Q: The target is a histidine phosphatase family protein from Paenibacillaceae: MTIFYLVRHGEPDWGLKEERNLKGAMRDYVPLTAQGVIQAEQVLDTNSDLVNCEVIISSPYTRSLQTAAIINRGLGKPLQVEFDLHEWTPDNWQAATVNEIEELWRDYMEHGGCYPSGEIKLWESRENLLNRTSQVLKKYVNHSKVMVVCHGMVIATLMQLISEDVQLCGVYEYALNP

The starting antibody Fv, numbered sequentially along each chain, is: VH: QVQLQESGPGLVAPSQSLSITCTVSGFSVEFDPVNWVRQPPGKGLEWLGMIMLLDVTYYNSALKSRLSISKDNSKSQVFLKMNSLHTDDTARYYCARQEVRSGFYWGQGTTLTVSS VL: DIVLTQSPASLSASVGETVTITCRASGNVGKFLAWYQQKQGKSPQLLVYYTSRLFDGVPSRFSGSGSGTQYSLKINSLQPEDFGSYYCQHGSTFPYTFGGGTKLEIK

Backbone model:
Amino acid sequence: MTIFYLVRHGEPDWGLKEERNLKGAMRDYVPLTAQGVIQAEQVLDTNSDLVNCEVIISSPYTRSLQTAAIINRGLGKPLQVEFDLHEWTPDNWQAATVNEIEELWRDYMEHGGCYPSGEIKLWESRENLLNRTSQVLKKYVNHSKVMVVCHGMVIATLMQLISEDVQLCGVYEYALNP
Amino acid sequence: QVQLQESGPGLVAPSQSLSITCTVSGFSVEFDPVNWVRQPPGKGLEWLGMIMLLDVTYYNSALKSRLSISKDNSKSQVFLKMNSLHTDDTARYYCARQEVRSGFYWGQGTTLTVSS
Amino acid sequence: DIVLTQSPASLSASVGETVTITCRASGNVGKFLAWYQQKQGKSPQLLVYYTSRLFDGVPSRFSGSGSGTQYSLKINSLQPEDFGSYYCQHGSTFPYTFGGGTKLEIK
């Protein structure tokens, strides 16, 4: 049996994204805010079972890696990057503005994450997100406990939650039974 | 459109085994959780278990020793098996797609009678 | 296991009245509470999920509310088609459980 501890990253510095007019993949390089660092530092205080994780895996995005690095400061566990743990992509890394991204998110929600018959949308489908993230988890089923630092949409979709209720640095258990 | 259809034996003798098939369309059984629920005649709803992504299963603890849930992604089917049937297992059996944790979209159900 | 206690167990009301059905959980279920309507001989139909979100096609006279351990389903301006049984269900932890049901009779 493998227990995956899914951890949402701390607060990202979206202000830097707007200040520098970051586009495409550059939006995912912003660091955590000072509050985001504090959130990450407090994860083990309220989630002591995480100390028993054998490995930490993280999304490639800065906010996730920084969160993982901060948590691991007290643990010293192997840390691996898994590209396919990246957040839901609204725009296939192509949209130019925050307003365009918000419209894509709204369209995703209106369609329940599914493409209309015969259409392909710019936003990533729910099924594609589930497929790529679950393939990552399959790679680690030979461990007993795995920490997974990732994103709100990834956690919500795997856990059948509403994404707005996934807390920054919240910890969610996803157990695979033998 | 999402549809779920249960099919089962209808009548089974005590101590035998039950097998019910849920055939779905409009969604993928690989990715979406499917739950099983039963309802004895004139009584309330009892959750039996679920199967989800990576074939992860959860069961009602009181029935766990007698239950098995599996699926065939290529046939869009989910299976409920129950051993050592008793007359009080007589109920309508439903499969349901889970939208979020606590939002079920139900099939029509199939009635099982356990009688000697 | 979390026990859901519905009240009342049965209820009679006239068309046009407003009724409230309650569901109390033995532990915190957060927002993971759903309501179903079941007409005699039919499968349950989702009304409300995530405590307060109306399922597509459900009339706006239905509303859900609550938090923690106390939840309600409210039906404004009852219609003849609203009679039947109502169930709450939580998805907070395993096992999922249902309330005992509320039978609504229109009179």
């Amino acid at each position: 049996m493998t227990i995956f501890y899914l951890v949402r990253h701390g607060e990202p510095d979206w202000g830097l994204k707007e200040e520098r007019n970051l586009k495409g993949a550059m939006r995912d390089y912003v660091p955590l805010t000072a509050q985001g660092v504090i959130q990450a530092e407090q994860v083990l205080d309220t989630n002591s079972d995480l100390v028993n994780c054998e490995v930490i895996i993280s999304s490639p995005y800065t906010r996730s890696l920084q969160t993982a690095a901060i948590i691991n400061r007290g643990l010293g566990k192997p840390l691996q990057v898994e590209f396919d743990l990246h957040e839901w992509t609204p725009d296939n890394w192509q949209a130019a503005t925050v307003n365009e991204i918000e419209e894509l998110w709204r369209d995703y929600m209106e369609h329940g994450g599914c493409y209309p018959s015969g259409e392909i949308k710019l936003w990533e489908s729910r099924e594609n997100l589930l497929n790529r993230t679950s393939q990552v988890l399959k790679k680690y089923v030979n461990h007993s406990k795995v920490m997974v630092v990732c994103h709100g949409m990834v956690i919500a979709t795997l856990m059948q939650l509403i994404s707005e209720d996934v807390q920054l640095c919240g910890v969610y258990e996803y157990a695979l039974n033998p | 459109q999402v549809q779920l259809q249960e099919s089962g034996p209808g009548l089974v003798a005590p101590s035998q085994s039950l097998s019910i098939t849920c055939t779905v369309s409009g969604f993928s059984v690989e990715f979406d959780p499917v739950n099983w629920v039963r309802q004895p005649p004139g009584k309330g709803l009892e959750w039996l278990g679920m199967i989800m992504l990576l074939d992860v299963t959860y069961y009602n603890s009181a029935l766990k020793s007698r239950l098995s849930i599996s699926k065939d992604n290529s046939k869009s089917q989910v299976f409920l098996k129950m051993n050592s049937l008793h007359t009080d297992d007589t109920a309508r059996y439903y499969c349901a797609r889970q939208e979020v944790r606590s939002g079920f979209y139900w099939g029509q159900g199939t009635t099982l009678t356990v009688s000697s | 296991d979390i026990v859901l206690t519905q009240s009342p167990a049965s209820l009679s009301a006239s068309v046009g009245e407003t009724v409230t059905i309650t569901c109390r959980a033995s532990g915190n279920v957060g927002k993971f509470l759903a309501w179903y309507q079941q007409k005699q001989g039919k499968s349950p139909q989702l009304l409300v999920y995530y405590t307060s979100r109306l399922f597509d096609g459900v009339p706006s006279r239905f509303s859900g509310s609550g938090s923690g351990t106390q939840y309600s389903l409210k039906i404004n301006s009852l219609q003849p088609e609203d009679f039947g049984s109502y169930y709450c269900q939580h998805g907070s932890t395993f096992p999922y459980t249902f309330g005992g049901g509320t039978k609504l009779e229109i009179k």

A: All structures and binding changes here are a model's predictions for each variant, not measurements.

Q: Heavy-chain V56 rests against target L176. How does V56->S rate as a modification?

A: Most likely very beneficial to predicted binding, and it becomes the incumbent. Serine still touches target L176, reaches N177 and hydrogen-bonds to its backbone. Heavy-chain T57 gains a backbone-to-backbone bond with target N177, and heavy-chain Q98 bonds to target Q160, though heavy-chain L54 leaves target S134. A small polar side chain probably lets the backbones draw close enough to pair.

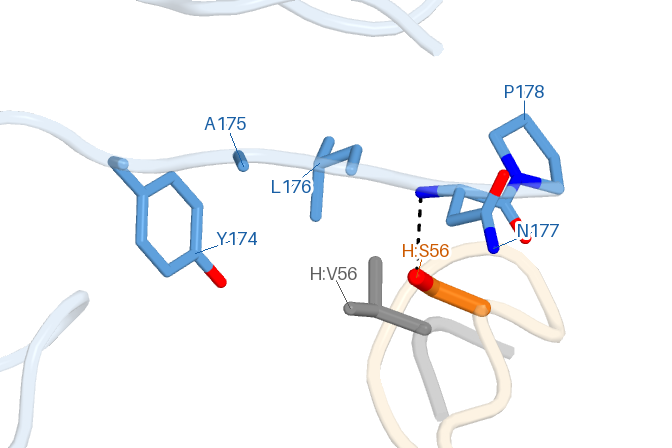
Heavy-chain V56->S, with the old side chain gray, the new one orange and target Y174 through P178 blue. These views use one predicted model apiece and draw its polar contacts as dashes; only those that persist from model to model count as bonds in the text.

Q: Heavy-chain L53 contacts target S134. Is L53->I beneficial, detrimental or neutral?

A: Strongly detrimental, by prediction. Isoleucine adds contact with target L130 and a backbone hydrogen bond to target Y174, but target N177 loses its packing with heavy-chain S56 and its backbone pairing with heavy-chain T57. Branching near the backbone may distort the loop.

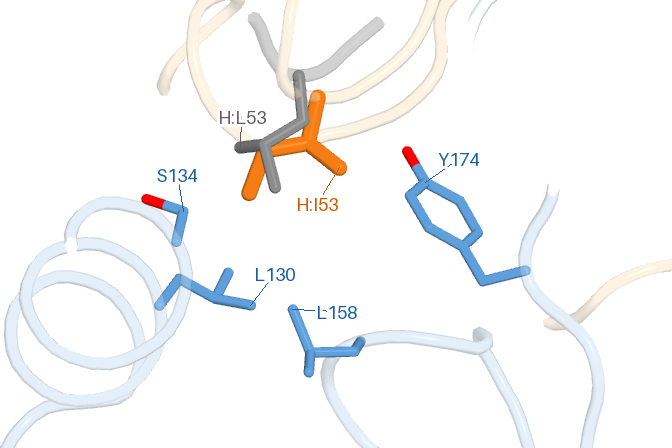
Heavy-chain L53->I beside target L130, S134, L158 and Y174.

Q: Heavy-chain V100 only grazes target Q160. Does V100->Y reduce affinity?

A: No, predicted affinity stays about the same, and the incumbent stands. Tyrosine also just brushes target Q160, while packing against target D165 passes from light-chain Y50 to light-chain K31. The larger ring apparently finds little to grip.

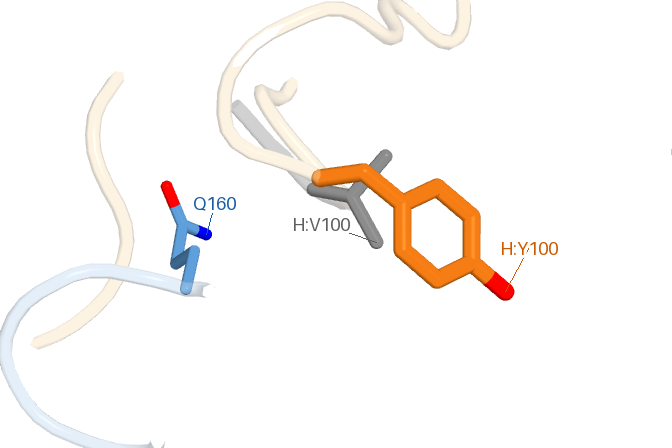
Heavy-chain V100->Y near target Q160.

Q: Heavy-chain S56 touches target L176 and N177, bonding to the latter's backbone. Does S56->L compromise binding relative to the incumbent?

A: Yes, predicted binding suffers badly. The antibody cannot be placed reliably, so its new contacts are unknown. Leucine is bulkier and, like the original valine, lacks a hydroxyl, which plausibly explains why both trail serine.

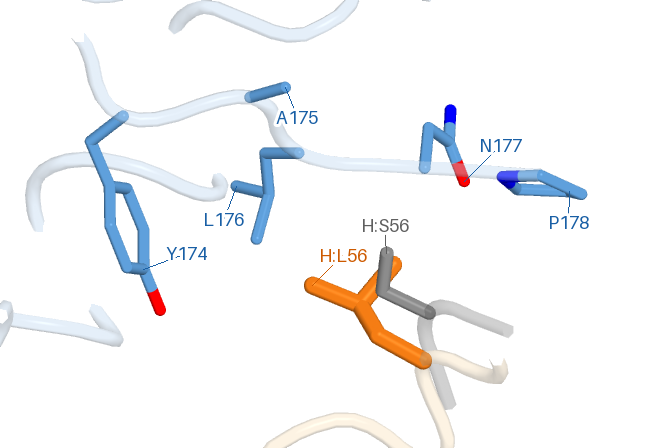
Heavy-chain S56->L with target Y174 through P178.

Q: Light-chain S52 has no lasting contact with the target. What is the expected outcome of S52->N?

A: Likely comparable to the incumbent, so it is not kept. Asparagine does not engage the target either, which probably explains the indifference, although light-chain K31 picks up contact with target D165.

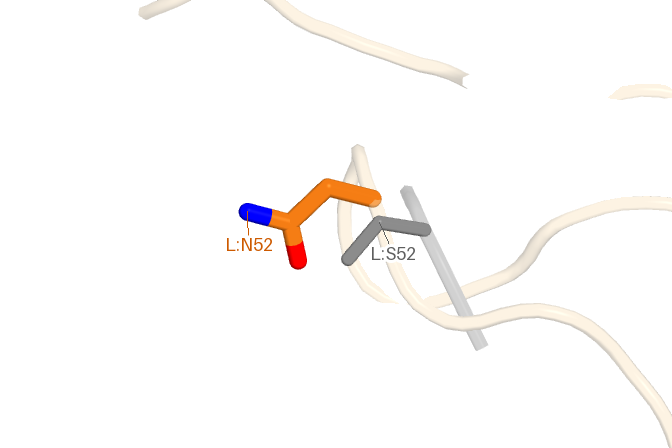
Light-chain S52->N, with no target residue close enough to draw.

Q: Heavy-chain Y58 bonds to the backbone of target A175 and touches N177, while heavy-chain V100 skims target Q160. Is the variant with Y58->F and V100->Y predicted to bind more strongly?

A: Yes, it appears to, and both substitutions enter the incumbent. Phenylalanine gives up the hydrogen bond and lies along target A175, L176 and N177, while the new tyrosine remains peripheral. Heavy-chain L54 regains target S134, and heavy-chain R97 no longer sits near the like-charged target R126. Since V100->Y alone is neutral, a snugger ring at heavy-chain 58 is a plausible cause, though the pair may act together.

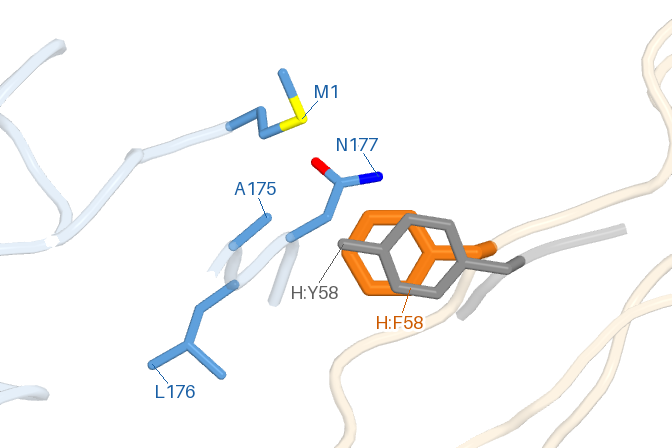
Heavy-chain Y58->F beside target M1, A175, L176 and N177.

Q: Heavy-chain M52 leans on target Y174, while light-chain G30 and S92 make no consistent target contact. How do heavy-chain M52->Q and light-chain G30->D and S92->Y rate together?

A: Most likely beneficial in the prediction, and all three carry forward. Glutamine trades the ring contact for a hydrogen bond to the backbone of target A175, and both new light-chain residues remain unengaged. Light-chain R53 gains a salt bridge to target D165. Light-chain Y50 moves from target I162 to L161 and loses its hydrogen bond to D165. The glutamine's bond may help, but no substitution is isolated here.

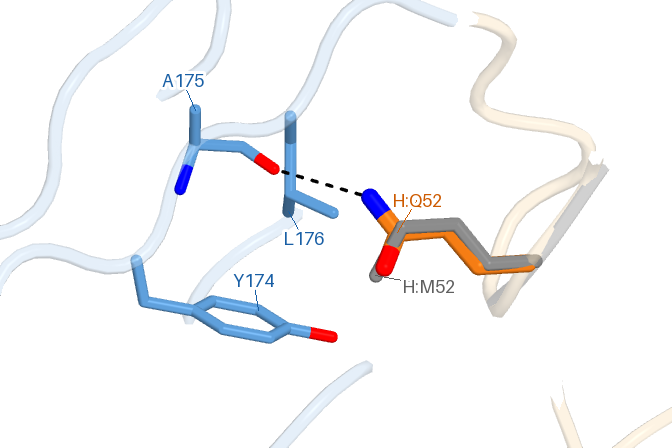
Heavy-chain M52->Q beside target Y174, A175 and L176.

Q: Heavy-chain Q52 now bonds to the backbone of target A175. Which label fits Q52->Y: beneficial, detrimental or neutral?

A: Detrimental, as modelled. Tyrosine instead bonds to the backbone of target L158 and touches Y174. Heavy-chain L53 gains target L130, but heavy-chain R101 loses target M159 and light-chain Y50 loses target L161. Methionine also touches target Y174, so reaching the A175 backbone seems more valuable than meeting that ring.

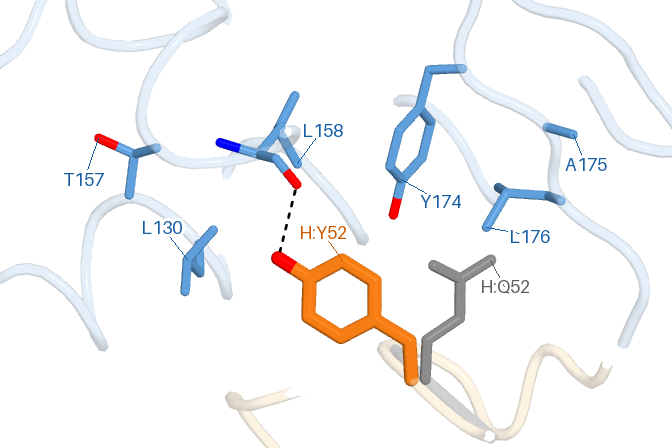
Heavy-chain Q52->Y among target residues including L158, Y174 and A175.

Q: Heavy-chain S56 holds target L176 and N177, light-chain F32 meets target M159 and L161, and light-chain framework residue Y49 touches target I162. Does combining S56->R, F32->H and Y49->V reduce affinity?

A: Yes, predicted affinity falls sharply, and the antibody shifts position. Arginine lies against target Y174 and L176 and bonds to the A175 backbone, histidine meets target I162, and valine has no stable partner. Heavy-chain Q52 and T57 lose their hydrogen bonds to the target, and heavy-chain R97 again approaches target R126. Disrupted backbone pairing and lost aromatic contacts could both contribute.

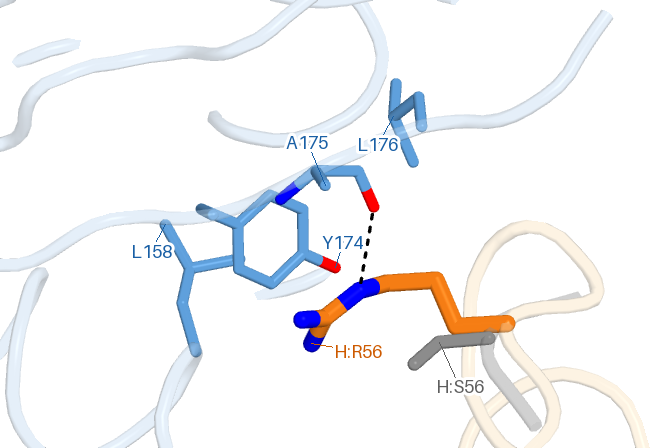
Heavy-chain S56->R near target L158, Y174, A175 and L176, with the old binder laid onto the new pose.

Q: Heavy-chain Y100 lightly brushes target Q160 and I162. Does Y100->E compromise binding?

A: Yes, computed binding is weaker. Glutamate only skims target Q160, L161 and I162, and light-chain Y50 loses target L161. Valine and tyrosine are both tolerated here, so a charge beside this partly hydrophobic patch may be the cost, though such faint contacts settle little.

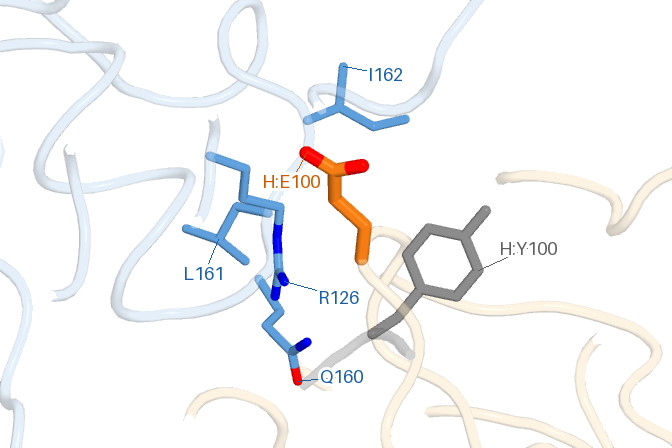
Heavy-chain Y100->E with target R126, Q160, L161 and I162.

Q: Heavy-chain Q98 bonds to target Q160 through both backbone and side chain, and light-chain Y50 lies against target L161 and D165. What is expected from Q98->G with Y50->F?

A: Likely impaired relative to the incumbent. Glycine retains only the backbone bond, and phenylalanine touches only target D165. Either lost contact, or glycine's flexibility, might be responsible.

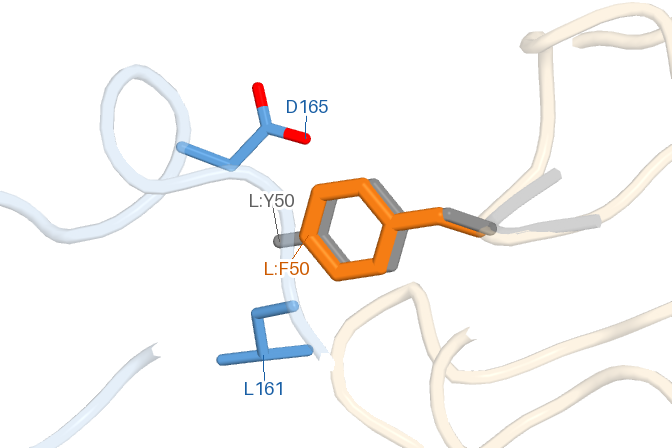
Light-chain Y50->F beside target L161 and D165.

Q: Heavy-chain L54 rests on target S134 and K138, and heavy-chain T57 bonds through its backbone to target N177. Is L54->D with T57->I predicted to bind more strongly?

A: No, it is predicted to bind more weakly. Aspartate forms a hydrogen bond to target S134 and a salt bridge to K138, and isoleucine preserves the backbone bonds. However, heavy-chain S56 loses its packing against target L176 and N177. The new polar contacts may not repay that loss and the cost of stripping water from aspartate.

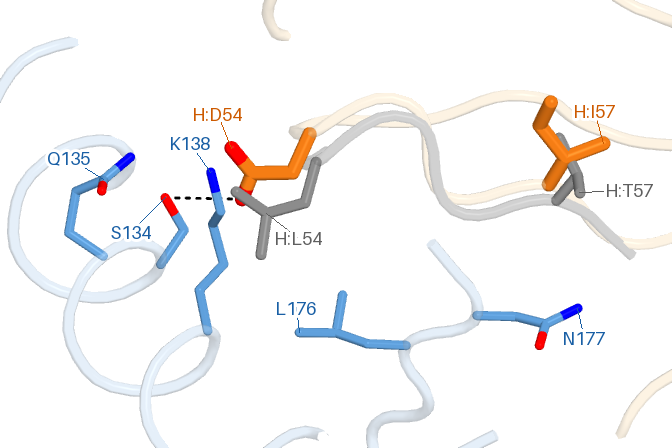
Heavy-chain L54->D and T57->I with target S134, Q135, K138, L176 and N177.

Q: Heavy-chain F31 covers target E127, L130 and N131, heavy-chain S56 engages target L176 and N177, and heavy-chain E99 grazes target Q160. How do F31->K, S56->L and E99->Q rate?

A: Most likely very harmful to predicted binding. No dependable arrangement emerges from which to read contacts. S56->L is already very damaging alone in an earlier incumbent and could suffice, so the other substitutions cannot be judged.

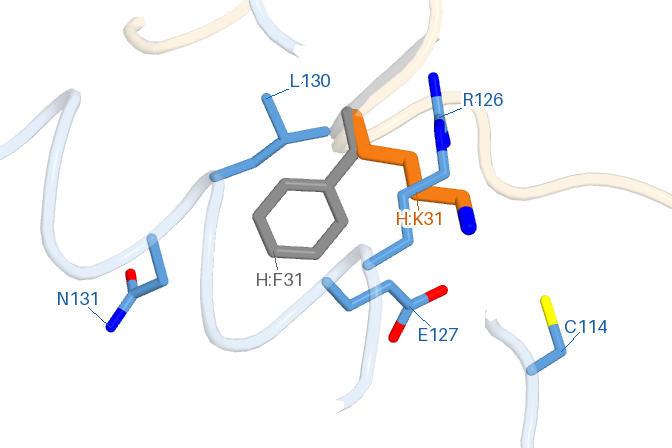
Heavy-chain F31->K near target R126, E127, L130 and N131, with the variant laid onto the earlier design's pose.

Q: Heavy-chain R101 touches target M159, pairs backbones with Q160 and bonds to the backbone of E173. Heavy-chain S56 still meets target L176 and N177. Is S56->H with R101->F beneficial, detrimental or neutral?

A: Severely detrimental, by prediction, and the antibody's placement is uncertain. Histidine may crowd the serine's site, and phenylalanine cannot supply arginine's side-chain hydrogen bond, but their effects are not separable.

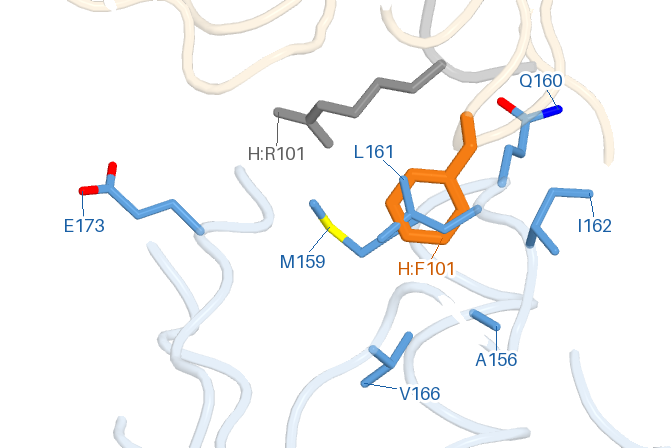
Heavy-chain R101->F near target M159, Q160 and E173, with the variant laid onto the earlier design's pose.

Q: Heavy-chain F31 and L54 lie along the target helix from E127 to K138, and heavy-chain E99 just reaches target Q160. Do F31->M, L54->R and E99->Q together reduce affinity?

A: Yes, expected affinity drops greatly, and the modelled complex is too uncertain to show why. Methionine removes a flat ring from the helix, and arginine could repel target K138, but both explanations are conjecture.

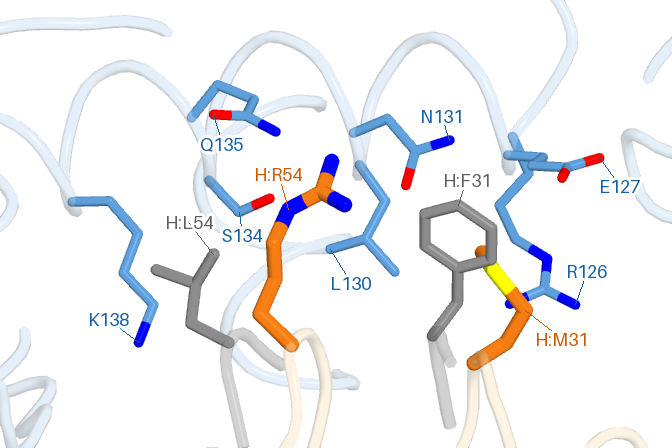
Heavy-chain L54->R and F31->M with target residues including E127, L130, N131, S134 and K138.

Q: Which design is best overall?

A: The incumbent carrying heavy-chain M52->Q, V56->S, Y58->F and V100->Y, with light-chain G30->D and S92->Y. It is predicted to bind far better than the start, with a confidently modelled interface.

Its sequence is: VH: QVQLQESGPGLVAPSQSLSITCTVSGFSVEFDPVNWVRQPPGKGLEWLGMIQLLDSTFYNSALKSRLSISKDNSKSQVFLKMNSLHTDDTARYYCARQEYRSGFYWGQGTTLTVSS VL: DIVLTQSPASLSASVGETVTITCRASGNVDKFLAWYQQKQGKSPQLLVYYTSRLFDGVPSRFSGSGSGTQYSLKINSLQPEDFGSYYCQHGYTFPYTFGGGTKLEIK

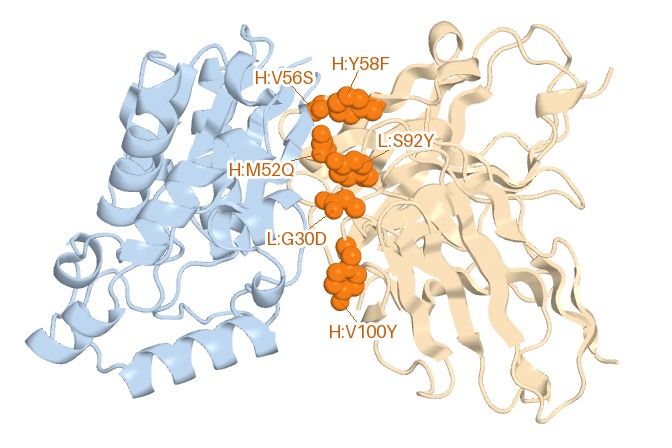
The whole final complex, with the target pale blue, the binder pale orange and side chains that differ from the start as orange spheres.

Q: What does this target want from a binder?

A: The predictions chiefly favor a close fit between the heavy-chain CDR-H2 loop and target A175 through N177. Small, polar heavy-chain S56 has the clearest support, apparently letting the neighboring T57 backbone pair with the target. Heavy-chain 52 favors glutamine, which reaches the target backbone, and heavy-chain 58 seems suited to a nonpolar ring.

Along the target helix, the favored design keeps hydrophobic heavy-chain F31, L53 and L54, with acidic heavy-chain D32 opposite target R126. Around target M159 through D165, it uses hydrogen bonds from heavy-chain Q98 and R101, the aromatic rings of light-chain F32, Y49 and Y50, and a salt bridge from light-chain R53. Most of these are supported only by contacts or combined substitutions.

The predictions disfavor bulk at heavy-chain 56, isoleucine at 53, tyrosine at 52 and glutamate at 100, and, less certainly, either charge at heavy-chain 54. Added contacts do not appear to compensate for loosening the fit around target N177.